# Mutational analysis of a nanobody designed against FAD:protein FMN transferase

The target is FAD:protein FMN transferase from Myxococcota.

Target sequence: MAAAAPLPPRIRRTLELVYGVPGVTAARVWQWHNCVAVGVRPSSACAPAELLGRVEAAVSGLREADETWDFGLLDA

Starting nanobody, numbered sequentially along the chain: QLQLVESGGGLVQAGGSMRLSCAASGSISGYVMGWHRQAPGKQRELVAAILFRAASYDDSVKGRFTISRDNTKNTVYLQMNSLKVEDTAVYYCARSDEFGDSADYWGQGTQVTVSS

In silico complex, binder last:
Amino acid sequence: MAAAAPLPPRIRRTLELVYGVPGVTAARVWQWHNCVAVGVRPSSACAPAELLGRVEAAVSGLREADETWDFGLLDA
Amino acid sequence: QLQLVESGGGLVQAGGSMRLSCAASGSISGYVMGWHRQAPGKQRELVAAILFRAASYDDSVKGRFTISRDNTKNTVYLQMNSLKVEDTAVYYCARSDEFGDSADYWGQGTQVTVSS
Repeated sequence: MAAAAPLPPRIRRTLELVYGVPGVTAARVWQWHNCVAVGVRPSSACAPAELLGRVEAAVSGLREADETWDFGLLDA
Repeated sequence: QLQLVESGGGLVQAGGSMRLSCAASGSISGYVMGWHRQAPGKQRELVAAILFRAASYDDSVKGRFTISRDNTKNTVYLQMNSLKVEDTAVYYCARSDEFGDSADYWGQGTQVTVSS
């Protein structure tokens, strides 16, 4: 998490929702045009596919028309 | 020192199709893989990118271009359909940590020329 640069409010809100999902130990968000990509690191106790599904559900209310949201795992 | 090698470019008639390939000498998993293009006299721009599973596109190519990747072969592809003269450019494969017009590693580029 960058300590010095302010995050755009939408990216900040996305991260807040993602970190609210139990089992997320780290998260990062990318944005380009109409794409939002969310990467997460699961805790060792979480099944990664189940965690990604919960993350997708948690942020679903932020989706805007014509956006693509991509979800995946951060490298260790 | 990752190496990226593009292939598949050439001359194609407007309305036609072309498939570009990008072979990487190392892992592409977990990185933004992108196809950029640079038309004469213009700045190089990202037109298609893929990070995890979903692809993203510049509006100028959406619905016509498809990026895909095969992580087991360390290869990225760009399928270009319904080509237009304005798609004429040198196309570069790139690997980066971020989306955008810059990248950490670039291929040599492959020329795509669309004739009317």

All structures and changes in binding described here come from computation, not from experiment.

## 1. Mutant F99T

F99T, in CDR3, lowers predicted affinity relative to the starting design. The binder's Phe99 only grazes target Trp30 and Gln31, and threonine is similarly marginal beside target Arg28 and Trp30. The pose shifts, however: binder Leu46 moves from target Trp32 to His33, and binder Ser56 leaves target Cys35. This rearrangement may matter more than the local contacts.

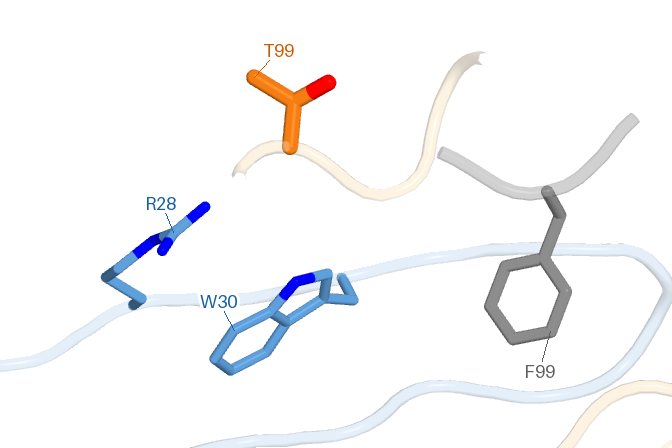
F99T near target Arg28 and Trp30, with the old binder laid onto the new pose (old side chain gray, new orange, target blue). In every panel, a dashed line is a polar contact in that particular model; a bond that most other predictions lack is treated as absent in the text.

## 2. Mutant G30F/L51V/F52Y

The predicted effect of G30F/L51V/F52Y is strongly negative, and the mutant cannot be placed reliably on the target. In the starting CDR2, Leu51 rests on target Trp30 and Ala37, while Phe52 covers target strand segments Ala37–Gly39 and Asp70–Gly72. Disturbing this patch is a plausible cause, although the CDR1 mutation may contribute.

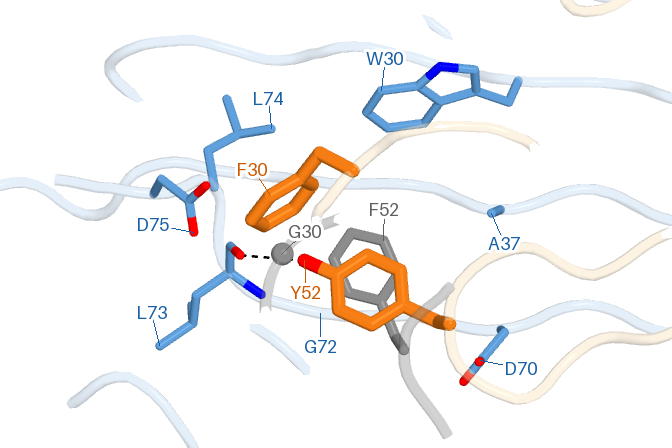
F52Y and G30F with target Trp30, Ala37, Asp70 and Gly72–Asp75.

## 3. Mutant Y57L

Predicted affinity is much lower with Y57L. Tyr57 of CDR2 brushes target Trp32 and His33, whereas leucine keeps no stable contact. The binder shifts, its Leu46 and Ser56 losing their packing against target Trp32 and Cys35, respectively. The tyrosine's faint contacts do not explain so large a loss.

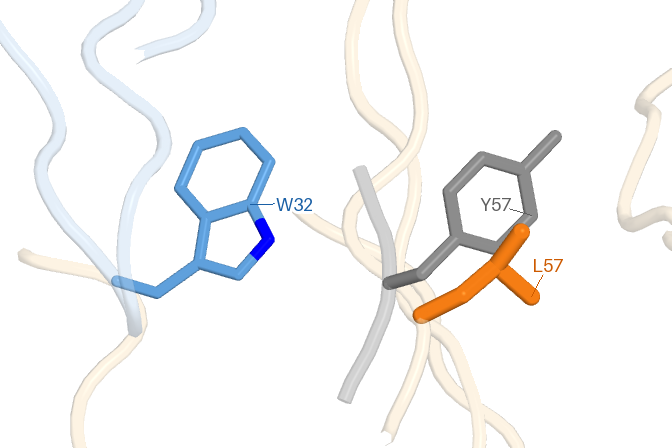
Y57L beside target Trp32.

## 4. Mutant A55M/E98H/F99V

A55M/E98H/F99V has a large negative predicted effect and yields no dependable complex. Beforehand, Ala55 in CDR2 has no persistent partner, and Glu98 and Phe99 in CDR3 merely skim target Arg28, Trp30 and Gln31. These sparse contacts do not reveal which mutation is responsible.

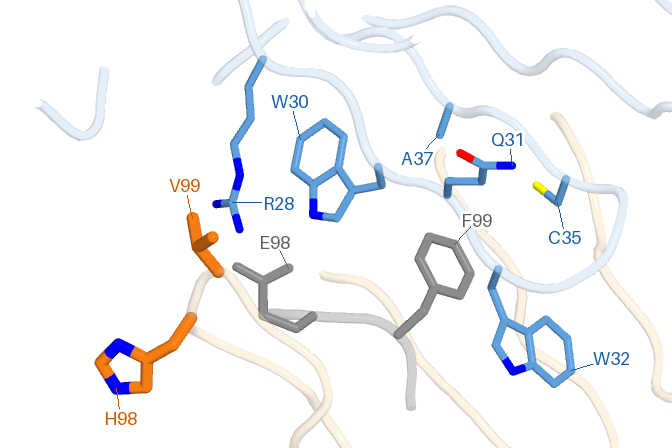
F99V and E98H laid onto the earlier pose, near target Arg28 and Trp30–Trp32.

## 5. Mutant F52I/R53K/D58Q

With F52I/R53K/D58Q, all in CDR2, predicted affinity falls sharply and the binding mode becomes uncertain. Isoleucine replaces the flat ring lying over target Gly39 and Gly72, a surface that a branched side chain may fit poorly. Binder Arg53, whose backbone bonds to target Asp70, and the peripheral binder Asp58 change too, so the cause is not isolated.

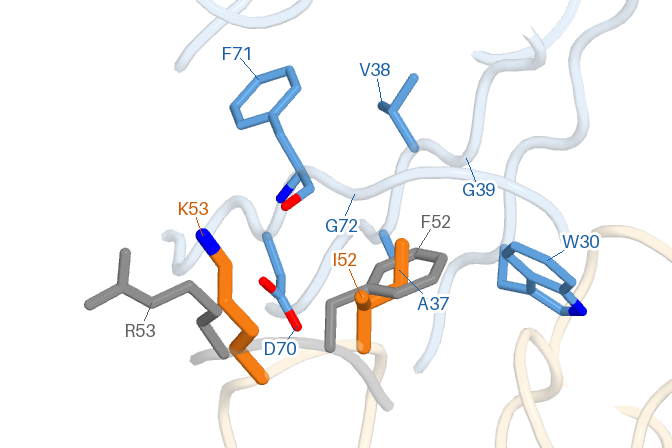
F52I and R53K over target Ala37–Gly39 and Asp70–Gly72.

## 6. Mutant L51Q/F52D/Y57M

L51Q/F52D/Y57M gives far lower predicted affinity, with no well-defined placement. Two hydrophobic CDR2 residues become polar, and binder Asp52 would bring negative charge close to target Asp70. Both changes are plausibly costly, as is replacing binder Tyr57. The starting design remains the running best.

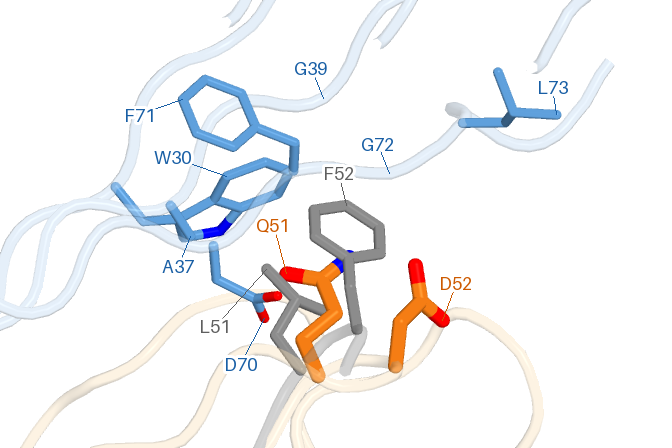
F52D and L51Q laid onto the earlier pose, near target Trp30, Ala37, Gly39 and Asp70–Leu73.

## 7. Mutant L51F/R53K/S56A

The predicted effect of L51F/R53K/S56A is positive, and this mutant becomes the running best. Binder Phe51 retains the leucine's contacts with target Trp30 and Ala37 and also reaches Cys35. Binder Lys53 keeps the backbone hydrogen bond to target Asp70, adding a salt bridge to it and a hydrogen bond to the backbone of target Phe71. Binder Ala56 stays against target Trp32 but releases Cys35.

In CDR3, Ser96 and Phe99 gain backbone hydrogen bonds to target Trp30 and Val29, respectively. Broader packing and charge pairing could both help, but their shares cannot be separated.

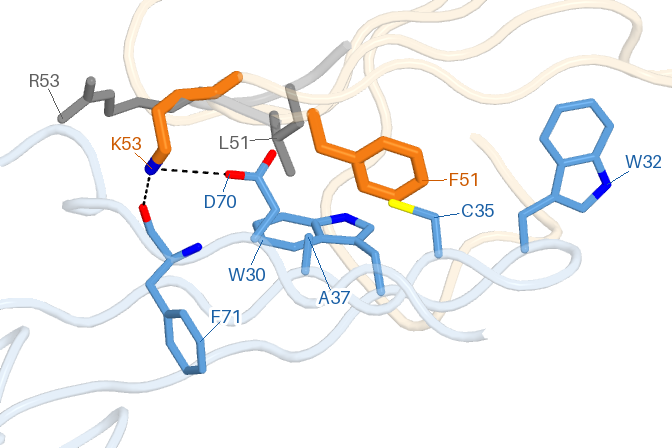
L51F and R53K with target Trp30, Cys35, Ala37, Asp70 and Phe71.

## 8. Mutant G30Y/A56I/Y57T

G30Y/A56I/Y57T leaves predicted affinity essentially unchanged and is not retained. Tyr30 in CDR1 settles against target Leu73 and Leu74, and Ile56 in CDR2 extends from target Trp32 to His33 and Cys35. Binder Asp58 gains a hydrogen bond to target His33, while binder Ser27 loses one to target Asp75. Binder Thr57 stays peripheral, and its tolerance here suggests that tyrosine is not always required.

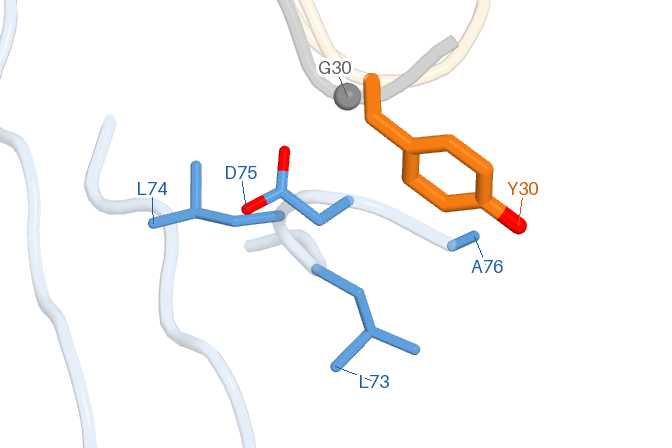
G30Y beside target Leu73–Ala76.

## 9. Mutant F52Y/K53M/A56I

Predicted affinity drops steeply for F52Y/K53M/A56I. Binder Tyr52 hydrogen-bonds to the backbone of target Leu73 but abandons Trp30 and Ala37–Gly39, as though accommodating the hydroxyl displaces the ring. Uncharged Met53 in the binder keeps only the backbone bond to target Asp70, losing the salt bridge. Since A56I also occurs in the neutral mutant 8, the other two mutations are the likelier causes.

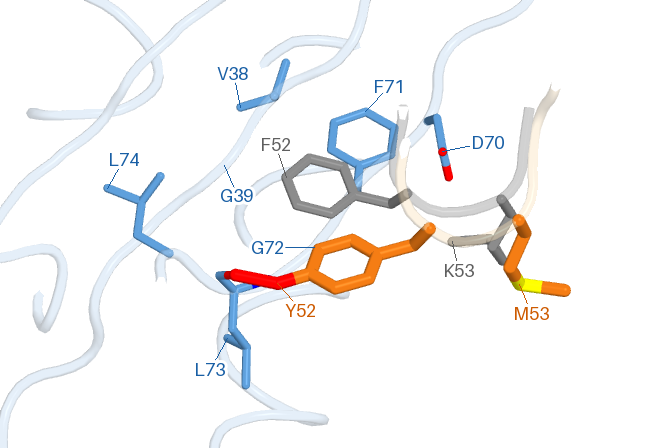
F52Y and K53M with target Val38, Gly39 and Asp70–Leu74.

## 10. Mutant Y31E/A54S/E98W

Y31E/A54S/E98W raises predicted affinity, and all three mutations are carried forward. In CDR3, Trp98 trades the glutamate's salt bridge with target Arg28 for packing across Arg28, Val29, Trp30 and Leu74. In CDR2, Ser54 adds a side-chain hydrogen bond to target Asp70.

Glu31 in CDR1 looks less favorable, placing a negative charge near target Asp75, where tyrosine previously packed. The broad indole surface and the new hydroxyl may outweigh that repulsion, although none of the mutations is tested alone.

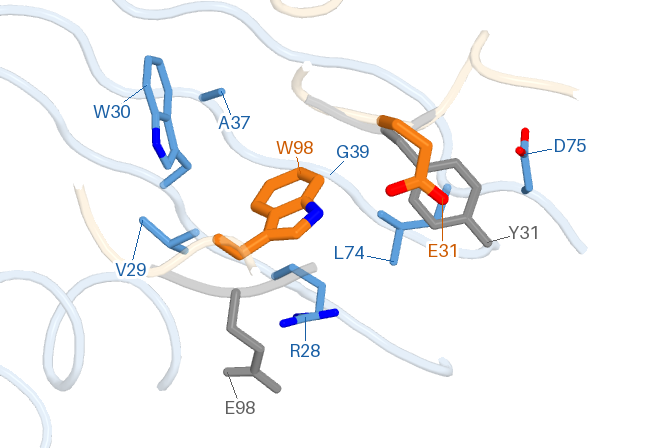
E98W and Y31E with target Arg28–Trp30, Leu74 and Asp75.

## 11. Mutant G30A

The predicted effect of G30A is neutral, so the running best keeps glycine. In CDR1, alanine lies against target Leu74 and Asp75, but the hydrogen bonds to Asp75 from binder Ser27, Ser29 and the Gly30 backbone disappear. The added packing seems roughly to offset the lost polar contacts.

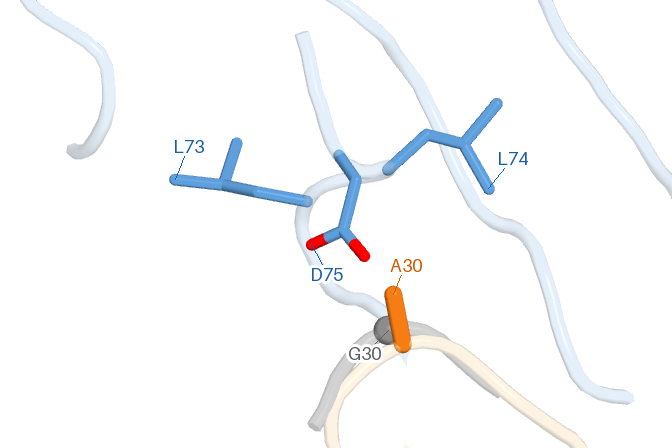
G30A beside target Leu73, Leu74 and Asp75.

## 12. Mutant F51Y/Y57I/G100K

For F51Y/Y57I/G100K, predicted affinity is far below that of the running best. Binder Tyr51 meets the same target residues as phenylalanine, and binder Ile57 remains marginal. CDR3 changes more visibly: Lys100 loses the glycine's backbone hydrogen bond to target Trp30, and Asp97 loses its own to target Arg28. A loosened CDR3 may contribute, but the CDR2 mutations cannot be excluded.

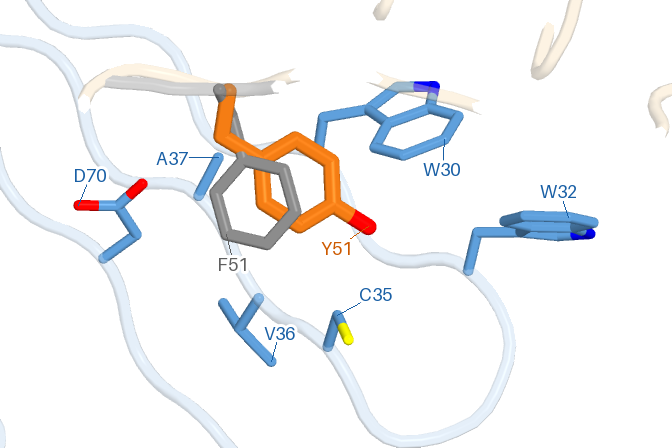
F51Y among target Trp30, Trp32, Cys35–Ala37 and Asp70.

## 13. Mutant F51I/F52W/Y57P

A strongly negative predicted effect follows F51I/F52W/Y57P. Binder Ile51 no longer reaches target Cys35 or Asp70, and binder Trp52, despite its size, loses target Ala37. Proline at position 57 may also constrain the CDR2 backbone. Hydrogen bonds from CDR1 to target Asp75 and from CDR3 to target Arg28 are lost, suggesting that the disturbance spreads.

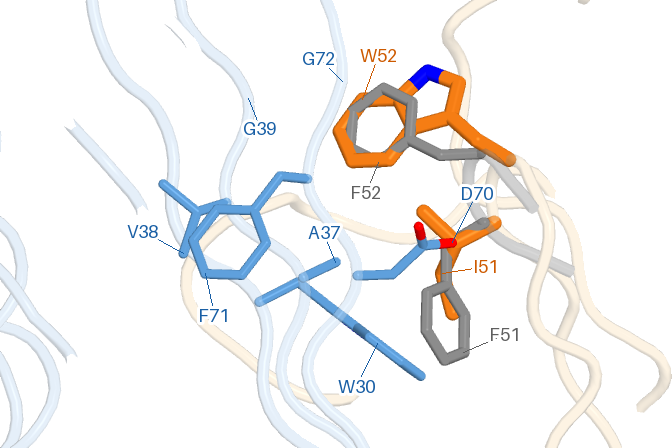
F52W and F51I with target Trp30, Ala37–Gly39 and Asp70–Gly72.

## 14. Mutant G100Y

G100Y results in lower predicted affinity. The CDR3 tyrosine finds new partners in target Ala5 and Leu7, but gives up the backbone hydrogen bond to target Trp30. Bonds from binder Asp97 to target Arg28 and from binder Ser54 to target Asp70 are also lost. This single mutation suggests that glycine helps CDR3 lie along the target strand.

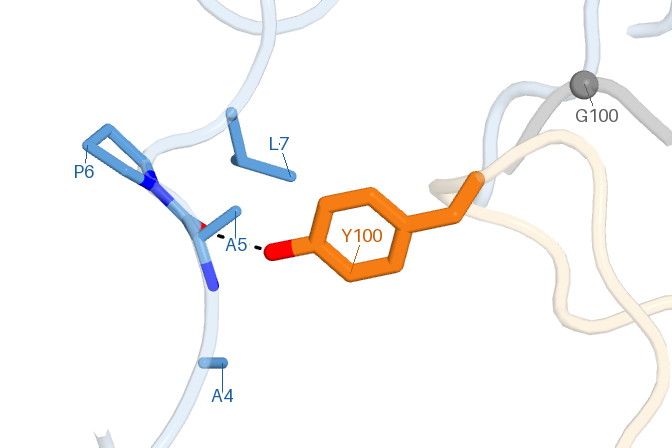
G100Y near target Ala4–Leu7, with the old binder laid onto the new pose.

## 15. Mutant A56G

Predicted affinity is higher with A56G, which joins the running best. Removing the methyl group weakens this CDR2 position's own contact with target Trp32 and Cys35. In exchange, binder Ala49 regains target Trp32, and binder Phe51 extends to target Val36 and Thr68. Glycine may let its neighbors settle more closely, though the tolerance of isoleucine in mutant 8 argues against simple crowding.

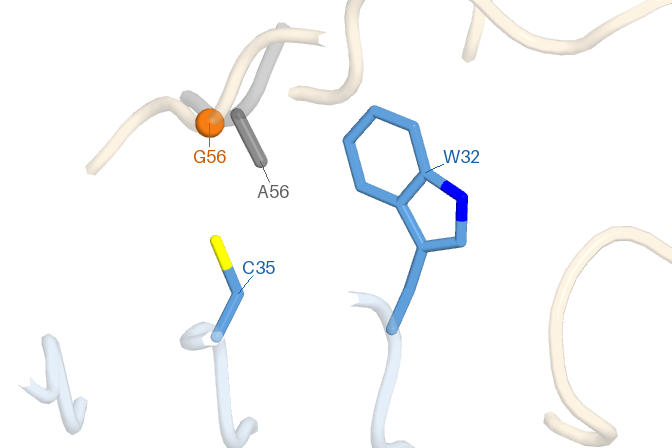
A56G beside target Trp32 and Cys35.

## 16. Mutant V32I/W98M/G100N

V32I/W98M/G100N greatly lowers predicted affinity. In the running best, Trp98 spans target Arg28–Trp30, Ala37, Gly39 and Leu74, whereas methionine only skims Arg28–Trp30. Binder Asn100 forfeits the backbone bond to target Trp30, while Ile32 in CDR1 rests on that tryptophan as valine does. The two CDR3 mutations therefore seem the more probable causes.

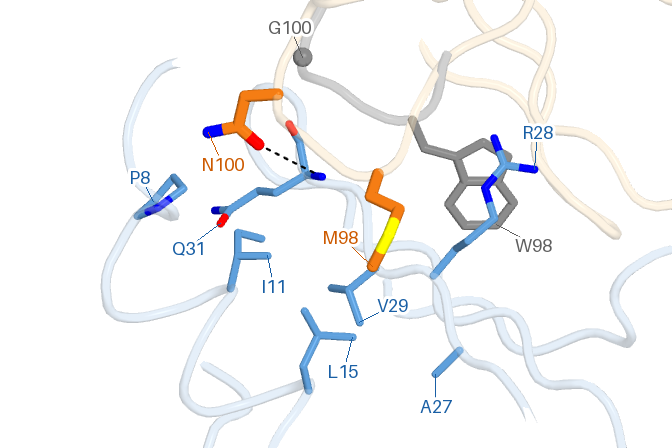
W98M and G100N with target Pro8, Ile11, Leu15, Ala27–Val29 and Gln31.

## 17. Mutant I28R/G30N/F52M

The predicted effect of I28R/G30N/F52M is large and negative. In CDR1, Arg28 stays at the fringe of target Asp75, and Asn30 exchanges the glycine's bond to that aspartate for one to the backbone of target Leu73. Binder Met52 retains target Asp70–Gly72 but leaves Ala37–Gly39 uncovered. Failure to bridge both strands is a plausible, though unisolated, explanation.

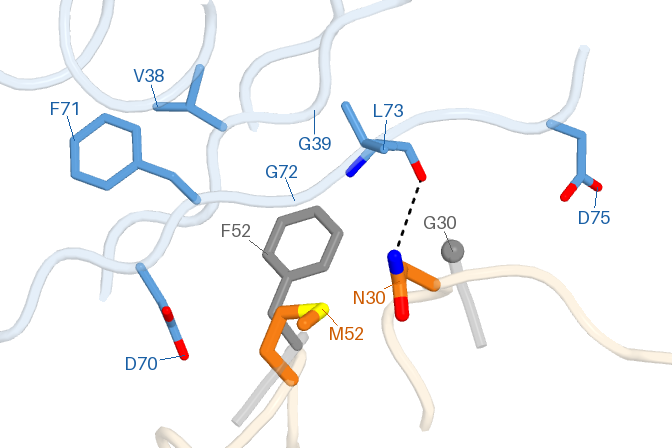
F52M and G30N with target Val38, Gly39, Asp70–Leu73 and Asp75.

## The final design and the preferences of the target

The best design overall is mutant 15, which carries Y31E/L51F/R53K/A54S/S56G/E98W relative to the start. Its predicted affinity is much higher than that of the starting nanobody, and its interface is modelled with confidence.

Final sequence: QLQLVESGGGLVQAGGSMRLSCAASGSISGEVMGWHRQAPGKQRELVAAIFFKSAGYDDSVKGRFTISRDNTKNTVYLQMNSLKVEDTAVYYCARSDWFGDSADYWGQGTQVTVSS

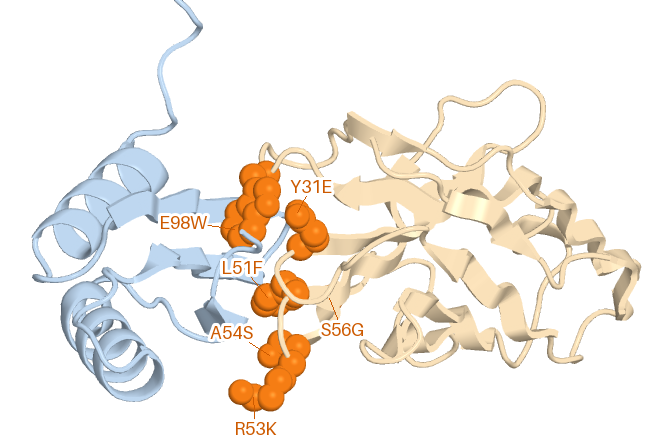
The final complex, with the target pale blue, the binder pale orange and side chains that differ from the start as orange spheres.

The predictions favor a binder that covers the target's strands with aromatic side chains from CDR2 and CDR3. Binder Phe51 lies over target Trp30 and Cys35–Ala37, binder Phe52 bridges the strands bearing target Gly39 and Gly72, and binder Trp98 reaches from target Arg28 to Leu74. Every mutant replacing Phe52 has much lower predicted affinity, even with another aromatic residue, although each carries other mutations too.

Around this core, the favored designs supply hydrogen bonds. Binder Lys53 and the small polar Ser54 engage target Asp70, although the lysine's salt bridge is absent from the final model. Binder Ser29 and Gly30 meet target Asp75, and the backbones of binder Asp97 and Gly100 hold target Arg28 and Trp30. Glycine is preferred at binder positions 56 and 100, while extra packing at position 30 brings no evident gain.

The predictions argue against aliphatic or polar replacements in the aromatic core and against a side chain at binder position 100. They also suggest caution with binder Tyr57 and Phe99, where single mutations shift the pose and lower predicted affinity despite little direct contact with the target.